# Antibody mutations against a sigma-70 region 4 protein

The target is an RNA polymerase sigma-70 region 4 domain-containing protein from Bacillota. The site considered here combines a short strand with neighboring helices.

Target sequence: MVDALASPADTLAEVEDTLFLEEALSVLTPQQQRVIIATVLNGATEYEVAKKLGISQPAVHRIKVRALNRLRKHLVPDGPDQPVGT

Starting antibody Fv: VH: QVQLQESGPGLVKPSETLSVTCTVSGGSIDSSSFLIGWIRQPPGKGLEWIGSIGPDGYIHYNPSLKSRVTISVDTSKNQFSLKLSSVTAADTAVYYCARLVIKISLGGGFSVQQFFDHWGQGTLVTVSS VL: DIQMTQSPSTLSASVGDSVTITCRASQSISKYLAWYQQKPGKAPKLLIYKASSLQSGVPSRFSGSGSGTEFTLTISSLQPDDFATYYCQQGRGKTLTFGQGTKLEIK

Co-folded model of the target and the binder:
């Protein structure tokens, strides 16, 4: 699961959208940090993380998606479209 | 800036536990993203990753050494520690600590690259009777 | 575990030559490959990460390429300071593996 390949449709942005871990963690919520560390860095499956956190696997997946969106927003400077994520 | 300094025993007898510390200066390891790896190199041989440690339960070991290795951190001393049990002459090596950098790629999902951007000078540990 | 195999094990060349060192992974590692230089008695020094990104302070005569399972380090216009041992390292996933090394010797 860790280092699972992105779908072919997502690969073009991948080369330009990188950041250091310390930067990533600084913008994520504590729950997002725990999920990202467990899945992306430690290779736990979303099922394993869901069991550990006492939430559903779809909820873990949603946390990962929100984390990704928050990191992408962080890499793109503010524009006129107020991208306020939580 | 951040500097890494290994300190080890020099000589360890077979069957005992090898212990090396890595002291960080010029920065705090309380940071939620400060990570290090332990790498060893037998004299005249190549590099072997032993394991890595970081915040929030980030700990990984080389499977070939996992049964004998423990890596830990003491944030109050700004130190990382490596212990390798039941050593033999094959464990004679220069032991390095190195800062582990993780870069996260956001395309499609998450993926990571891990590499070592700053290394300590190394400390030789010899296993001999 | 992902095995990394470097070739050649030893390479002889002269100052001014261009050389290429190859690193092969036993399974795809995307671009998650780093190259290190090590001189006798010294710690390794990072040269390249993400297959082709040059670390700050590394001369532009060093370049890297590749993805998937095959990668190369190219050193153009060799300088005396470049005679050293070179290691590749895969950084995909939770285990890390180095190649066995390539010693670049002066001819």

Binder residues are marked heavy or light and numbered sequentially along each chain. All structures here are predictions, and each verdict on binding is computed from them rather than measured. Each trial mutates the baseline, the best design so far.

## Trial 1: heavy S111→V

What does heavy S111→V do in CDR-H3? It is predicted to weaken binding. Valine replaces a hydroxyl-bearing side chain with a nonpolar one, but neither design can be placed reliably on the target, so contacts offer no explanation. Serine stays.

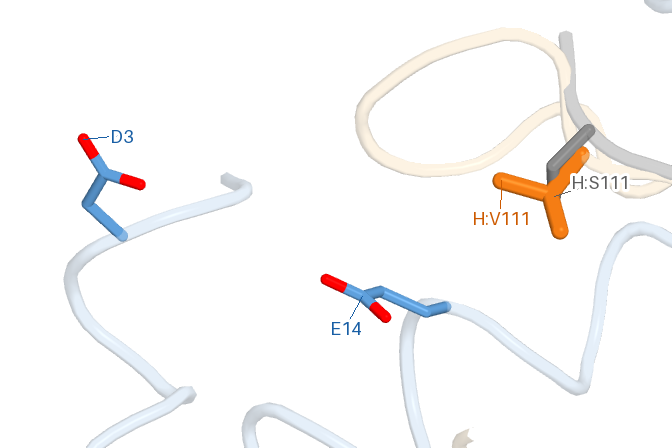
Heavy S111→V is shown with target D3 and E14, the old side chain in gray, the new one in orange and target residues in blue. Only one of the repeated predictions is pictured each time, with dashes for its possible hydrogen bonds; the text counts only contacts that most of the models share.

## Trial 2: light G93→R

How does light G93→R fare in CDR-L3? Predicted binding is weaker. Arginine adds bulk and charge at a flexible position, but the binding arrangement remains uncertain, as does the cause. The baseline is unchanged.

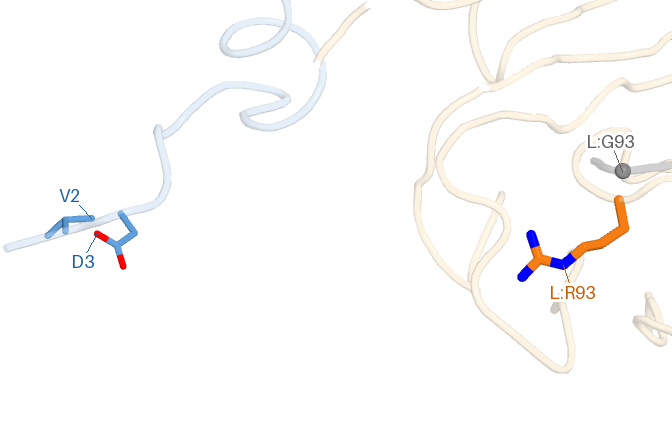
Light G93→R is shown with target V2 and D3.

## Trial 3: heavy S32→G, S33→E and I104→L

What follows from heavy S32→G and S33→E in CDR-H1, with I104→L in CDR-H3? The combination is computed to be unfavorable. It adds flexibility and negative charge to one loop and reshapes a hydrophobic side chain in the other. Without a dependable structure or separate tests, none can be singled out, and all are dropped.

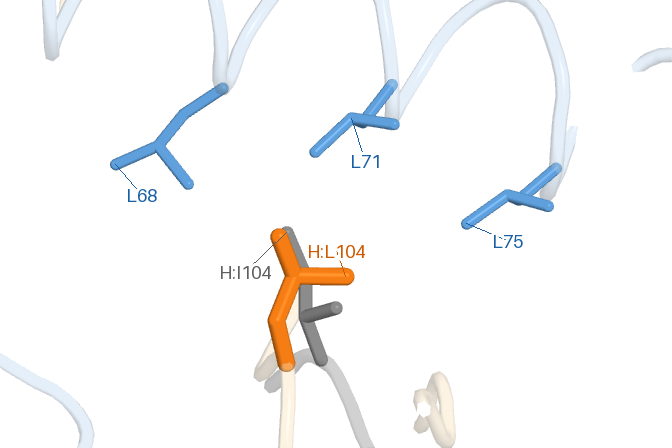
Heavy I104→L is shown with target L68, L71 and L75, the old binder laid onto the new pose.

## Trial 4: heavy Y58→F

Does removing a hydroxyl from CDR-H2, through heavy Y58→F, matter? It is predicted to strengthen binding. The antibody now takes a credible position, with the phenylalanine ring against target L41. A wholly nonpolar ring plausibly suits that leucine better, though tyrosine has no reliable contacts for comparison. The mutation enters the baseline.

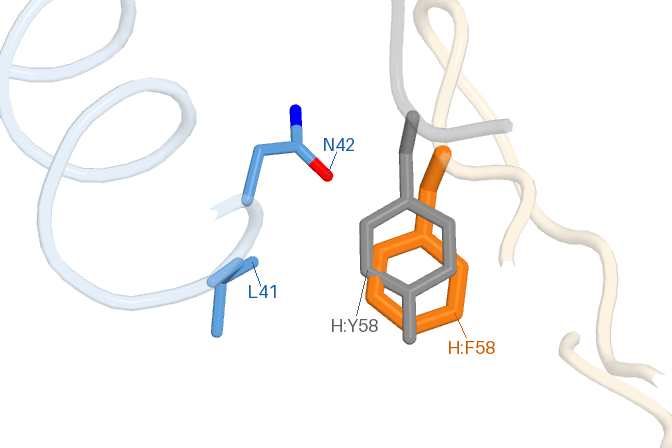
Heavy Y58→F is shown with target L41 and N42.

## Trial 5: heavy I102→F

What happens with heavy I102→F in CDR-H3? Predicted binding is much weaker. Isoleucine rests against target L21, and their backbones share a hydrogen bond. With phenylalanine, the complex is no longer well defined. The ring may be too bulky to let the backbones pair, and isoleucine is kept.

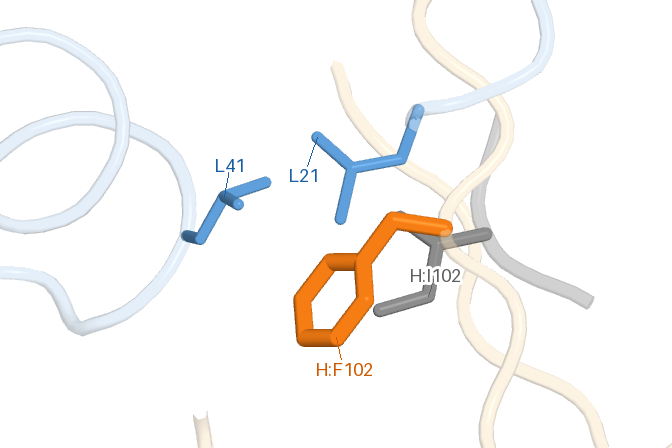
Heavy I102→F is shown with target L21 and L41.

## Trial 6: heavy S32→I, I104→L and G108→R

How do heavy S32→I in CDR-H1 and I104→L and G108→R in CDR-H3 act together? The set is computed to be favorable and is carried forward.

Heavy I32 grazes target E22 and L25, where serine had no lasting contact. Heavy L104 keeps the backbone hydrogen bond with target L19 but loses isoleucine's contact with target L21. Heavy R108 brushes target L68 and R72, whereas glycine reached only the latter. A backbone hydrogen bond to target R72 also shifts from heavy L106 to G107. The added peripheral contacts may help, but no single mutation can take the credit.

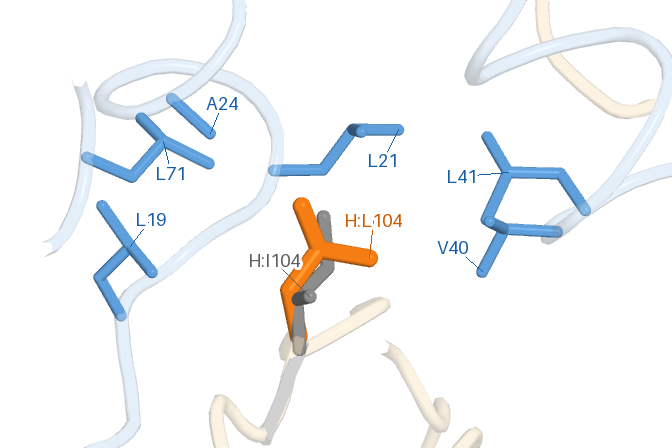
Heavy I104→L is shown with target L19, L21, A24, V40, L41 and L71.

## Trial 7: heavy S33→P and L106→T

What comes of pairing heavy S33→P in CDR-H1 with L106→T in CDR-H3? The pair is predicted to weaken binding. Proline lies against target L21, E22 and L25, where serine only skimmed E22. Threonine keeps the backbone pairing with target D17 and adds hydrogen bonds to target D17 and R72, but loses leucine's packing against target L19 and R72. Lost hydrophobic burial may outweigh the gains, or proline may strain its loop. Neither is kept.

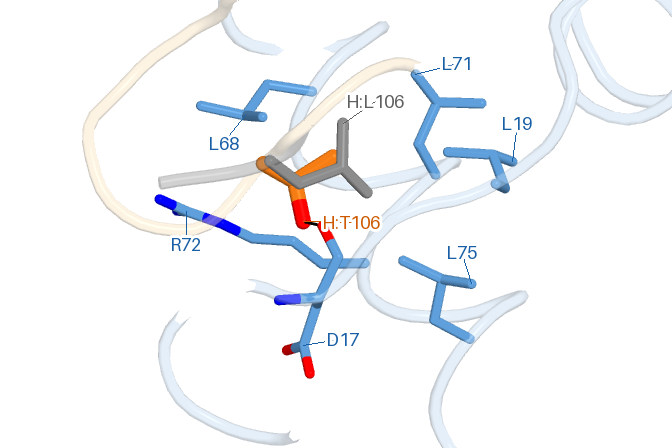
Heavy L106→T is shown with target D17, L19, L68, L71, R72 and L75.

## Trial 8: heavy K103→Y, L104→K and R108→L

How does the design respond to heavy K103→Y, L104→K and R108→L in CDR-H3? The set is computed to be strongly unfavorable. In the baseline, heavy K103 lies across target L19 and F20, heavy L104 pairs with the backbone of target L19, and heavy R108 makes only glancing contacts. The variant has no reliable placement. A charge at heavy 104, amid hydrophobic target residues, is a plausible cause but is not tested alone. The baseline stands.

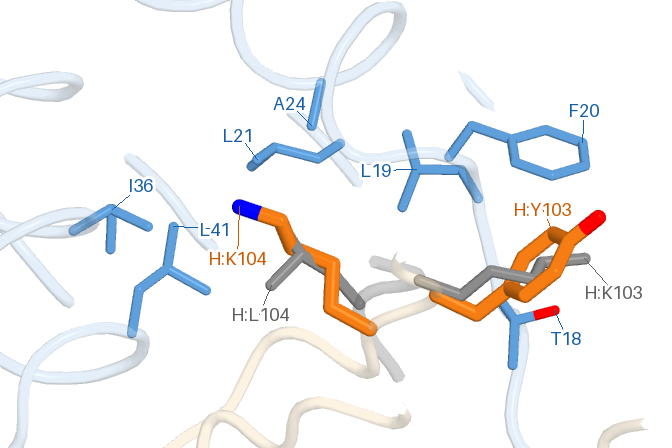
Heavy K103→Y and L104→K are shown with target residues including L19, F20 and L21, the variant laid onto the earlier design's pose.

## Trial 9: heavy L35→K

What does a charge in CDR-H1, from heavy L35→K, change? Predicted binding is about the same. Neither side chain steadily touches the target, which probably explains the indifference, although heavy L104 gains contact with target L21. Leucine stays.

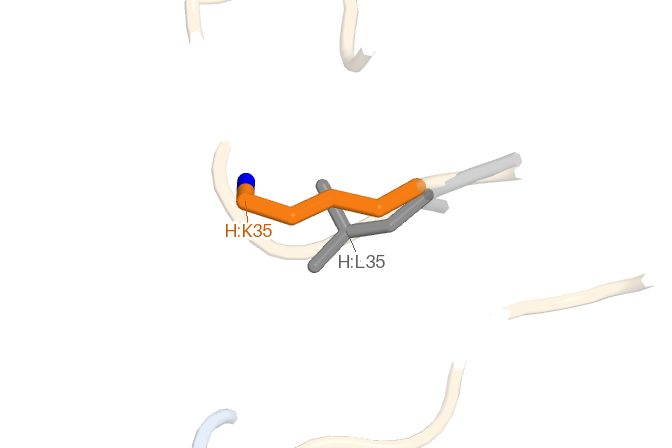
Heavy L35→K is shown with the old binder laid onto the new pose and no target residue close enough to draw.

## Trial 10: heavy F110→V

What is the effect of heavy F110→V in CDR-H3? It is predicted to weaken binding. Phenylalanine spans target I36, V40, A67, L68 and L71, while valine reaches only V40 and L68. Heavy L106 also trades target L68 for L75. Valine seems too small to fill this hydrophobic patch between helices, and the ring is retained.

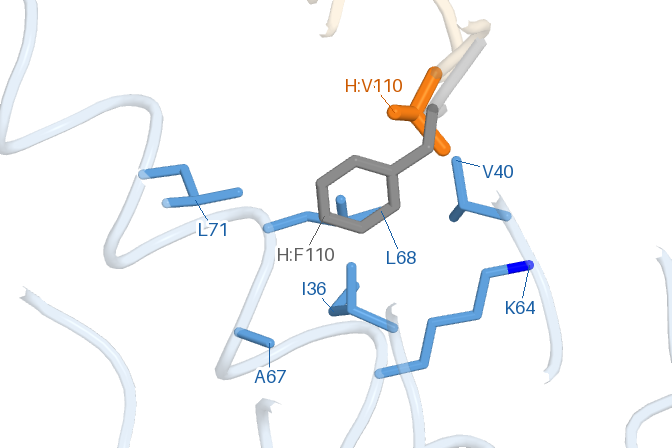
Heavy F110→V is shown with target I36, V40, K64, A67, L68 and L71.

## Trial 11: heavy G107→R

How does heavy G107→R in CDR-H3 turn out? Predicted binding is stronger. Arginine preserves glycine's backbone hydrogen bond to target R72, adds one to target D17, and lies along target A13 and D10, forming a salt bridge with the latter. Elsewhere, heavy L106 regains its backbone bond to target R72, and light K50 forms a salt bridge with target E14. Positive charge appears to complement this acidic helix. The mutation joins the baseline.

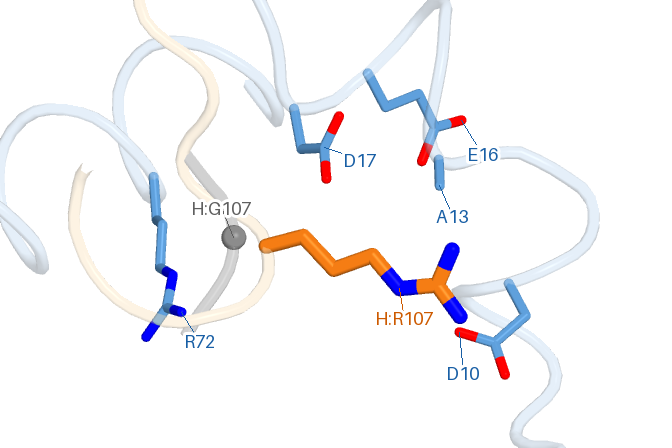
Heavy G107→R is shown with target D10, A13, E16, D17 and R72.

## Trial 12: heavy L104→F

What does heavy L104→F bring to CDR-H3? It is predicted to weaken binding greatly. Leucine's backbone bonds with that of target L19, whereas the phenylalanine variant has no convincing bound arrangement. Since both residues are hydrophobic, size or shape is the likely problem. Leucine remains.

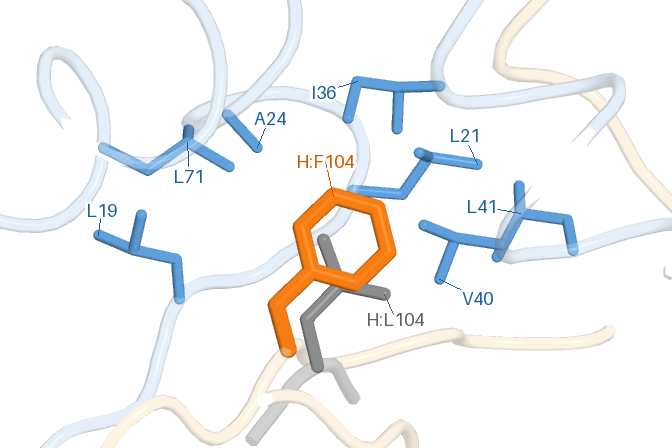
Heavy L104→F is shown with target L19, L21, A24, I36, V40, L41 and L71.

## Trial 13: heavy I32→W and S33→A

Where do heavy I32→W and S33→A in CDR-H1 lead? The pair is computed to be favorable. In the current baseline, heavy I32 meets only target L25, while tryptophan covers target L21, E22, L25, I37 and L41. Alanine stays against target E22 but gives up serine's hydrogen bond to it. Heavy L104 gains target L21, heavy I102 loses target L41, and the light K50 salt bridge disappears. The broad ring probably offsets these losses, though alanine's share is unresolved. Both mutations are adopted.

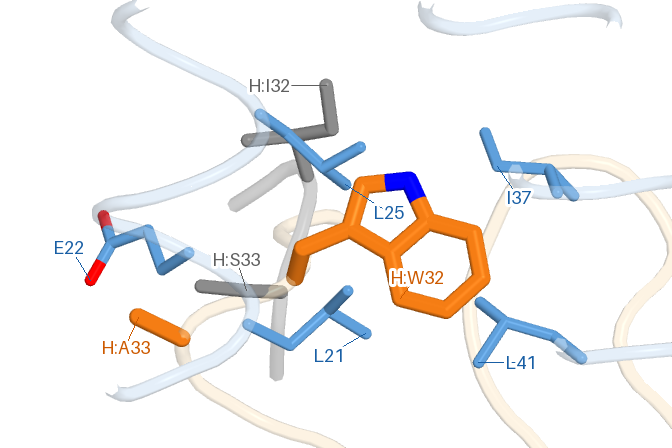
Heavy I32→W and S33→A are shown with target L21, E22, L25, I37 and L41, the old binder laid onto the new pose.

## Trial 14: heavy W32→I and F115→W

What results from heavy W32→I in CDR-H1 with F115→W in CDR-H3? Predicted binding is far weaker. Heavy 32 again reaches only target L25, and heavy F110 loses target A67. Heavy W115 meets target F20, where phenylalanine had no steady contact, while heavy D56 and K103 gain target I37 and T18, respectively. Losing the ring at heavy 32 is the likelier cause, but heavy W115 could contribute. Both mutations are discarded.

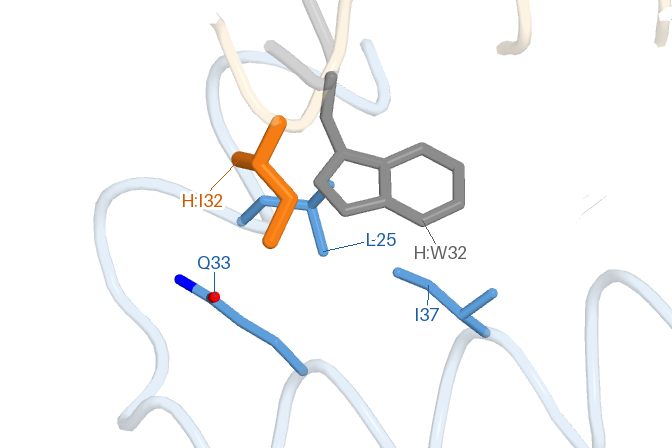
Heavy W32→I is shown with target L25, Q33 and I37, the old binder laid onto the new pose.

## Trial 15: light K94→R

Does light K94→R in CDR-L3 make a difference? Predicted binding is essentially unchanged. Arginine keeps the charge and settles against target N42, which lysine only grazes, but that contact seems to add little. Lysine stays.

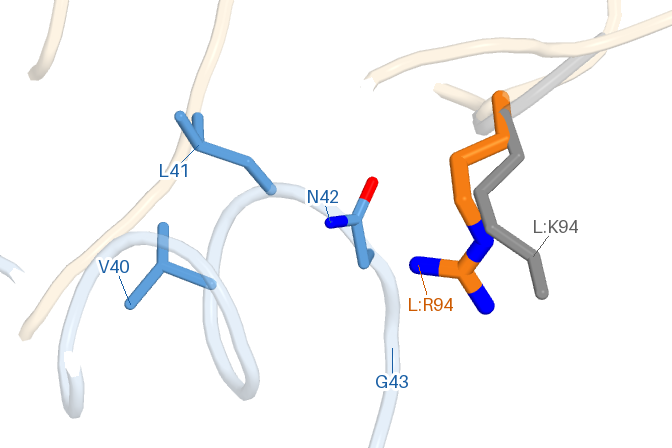
Light K94→R is shown with target V40, L41, N42 and G43.

## The resulting design

The best design comes from trial 13 and carries heavy S32→W, S33→A, Y58→F, I104→L, G107→R and G108→R. Its predicted binding is far stronger than that of the starting antibody, with moderate confidence in the modelled interface.

Final sequence: VH: QVQLQESGPGLVKPSETLSVTCTVSGGSIDSWAFLIGWIRQPPGKGLEWIGSIGPDGFIHYNPSLKSRVTISVDTSKNQFSLKLSSVTAADTAVYYCARLVIKLSLRRGFSVQQFFDHWGQGTLVTVSS VL: DIQMTQSPSTLSASVGDSVTITCRASQSISKYLAWYQQKPGKAPKLLIYKASSLQSGVPSRFSGSGSGTEFTLTISSLQPDDFATYYCQQGRGKTLTFGQGTKLEIK

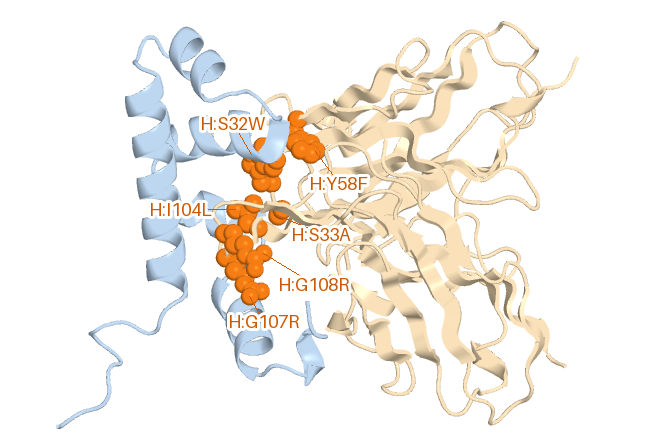
The final complex is shown with the target in pale blue, the binder in pale orange and side chains that differ from the start as orange spheres.

## What this target wants

The predictions favor a CDR-H3 that runs along the target's strand, with heavy I102, L104 and L106 pairing backbone to backbone with target L21, L19 and D17. Aliphatic side chains suit these positions, while heavy V101 and K103 cover target F20.

Aromatic rings are favored against the helices: heavy F110 at target I36, V40, A67, L68 and L71, heavy F58 at target L41, and probably heavy W32 across target L21, L25 and I37. On the polar side, heavy R107 supplies positive charge for target D10, and heavy H60 hydrogen-bonds to target N42.

The predictions argue against phenylalanine at heavy 102 or 104, tyrosine at heavy 58, and a small side chain at heavy 110. Less firmly, because the evidence comes from combined mutations, they also disfavor charge at heavy 104, a small polar residue at heavy 106, and giving up tryptophan at heavy 32.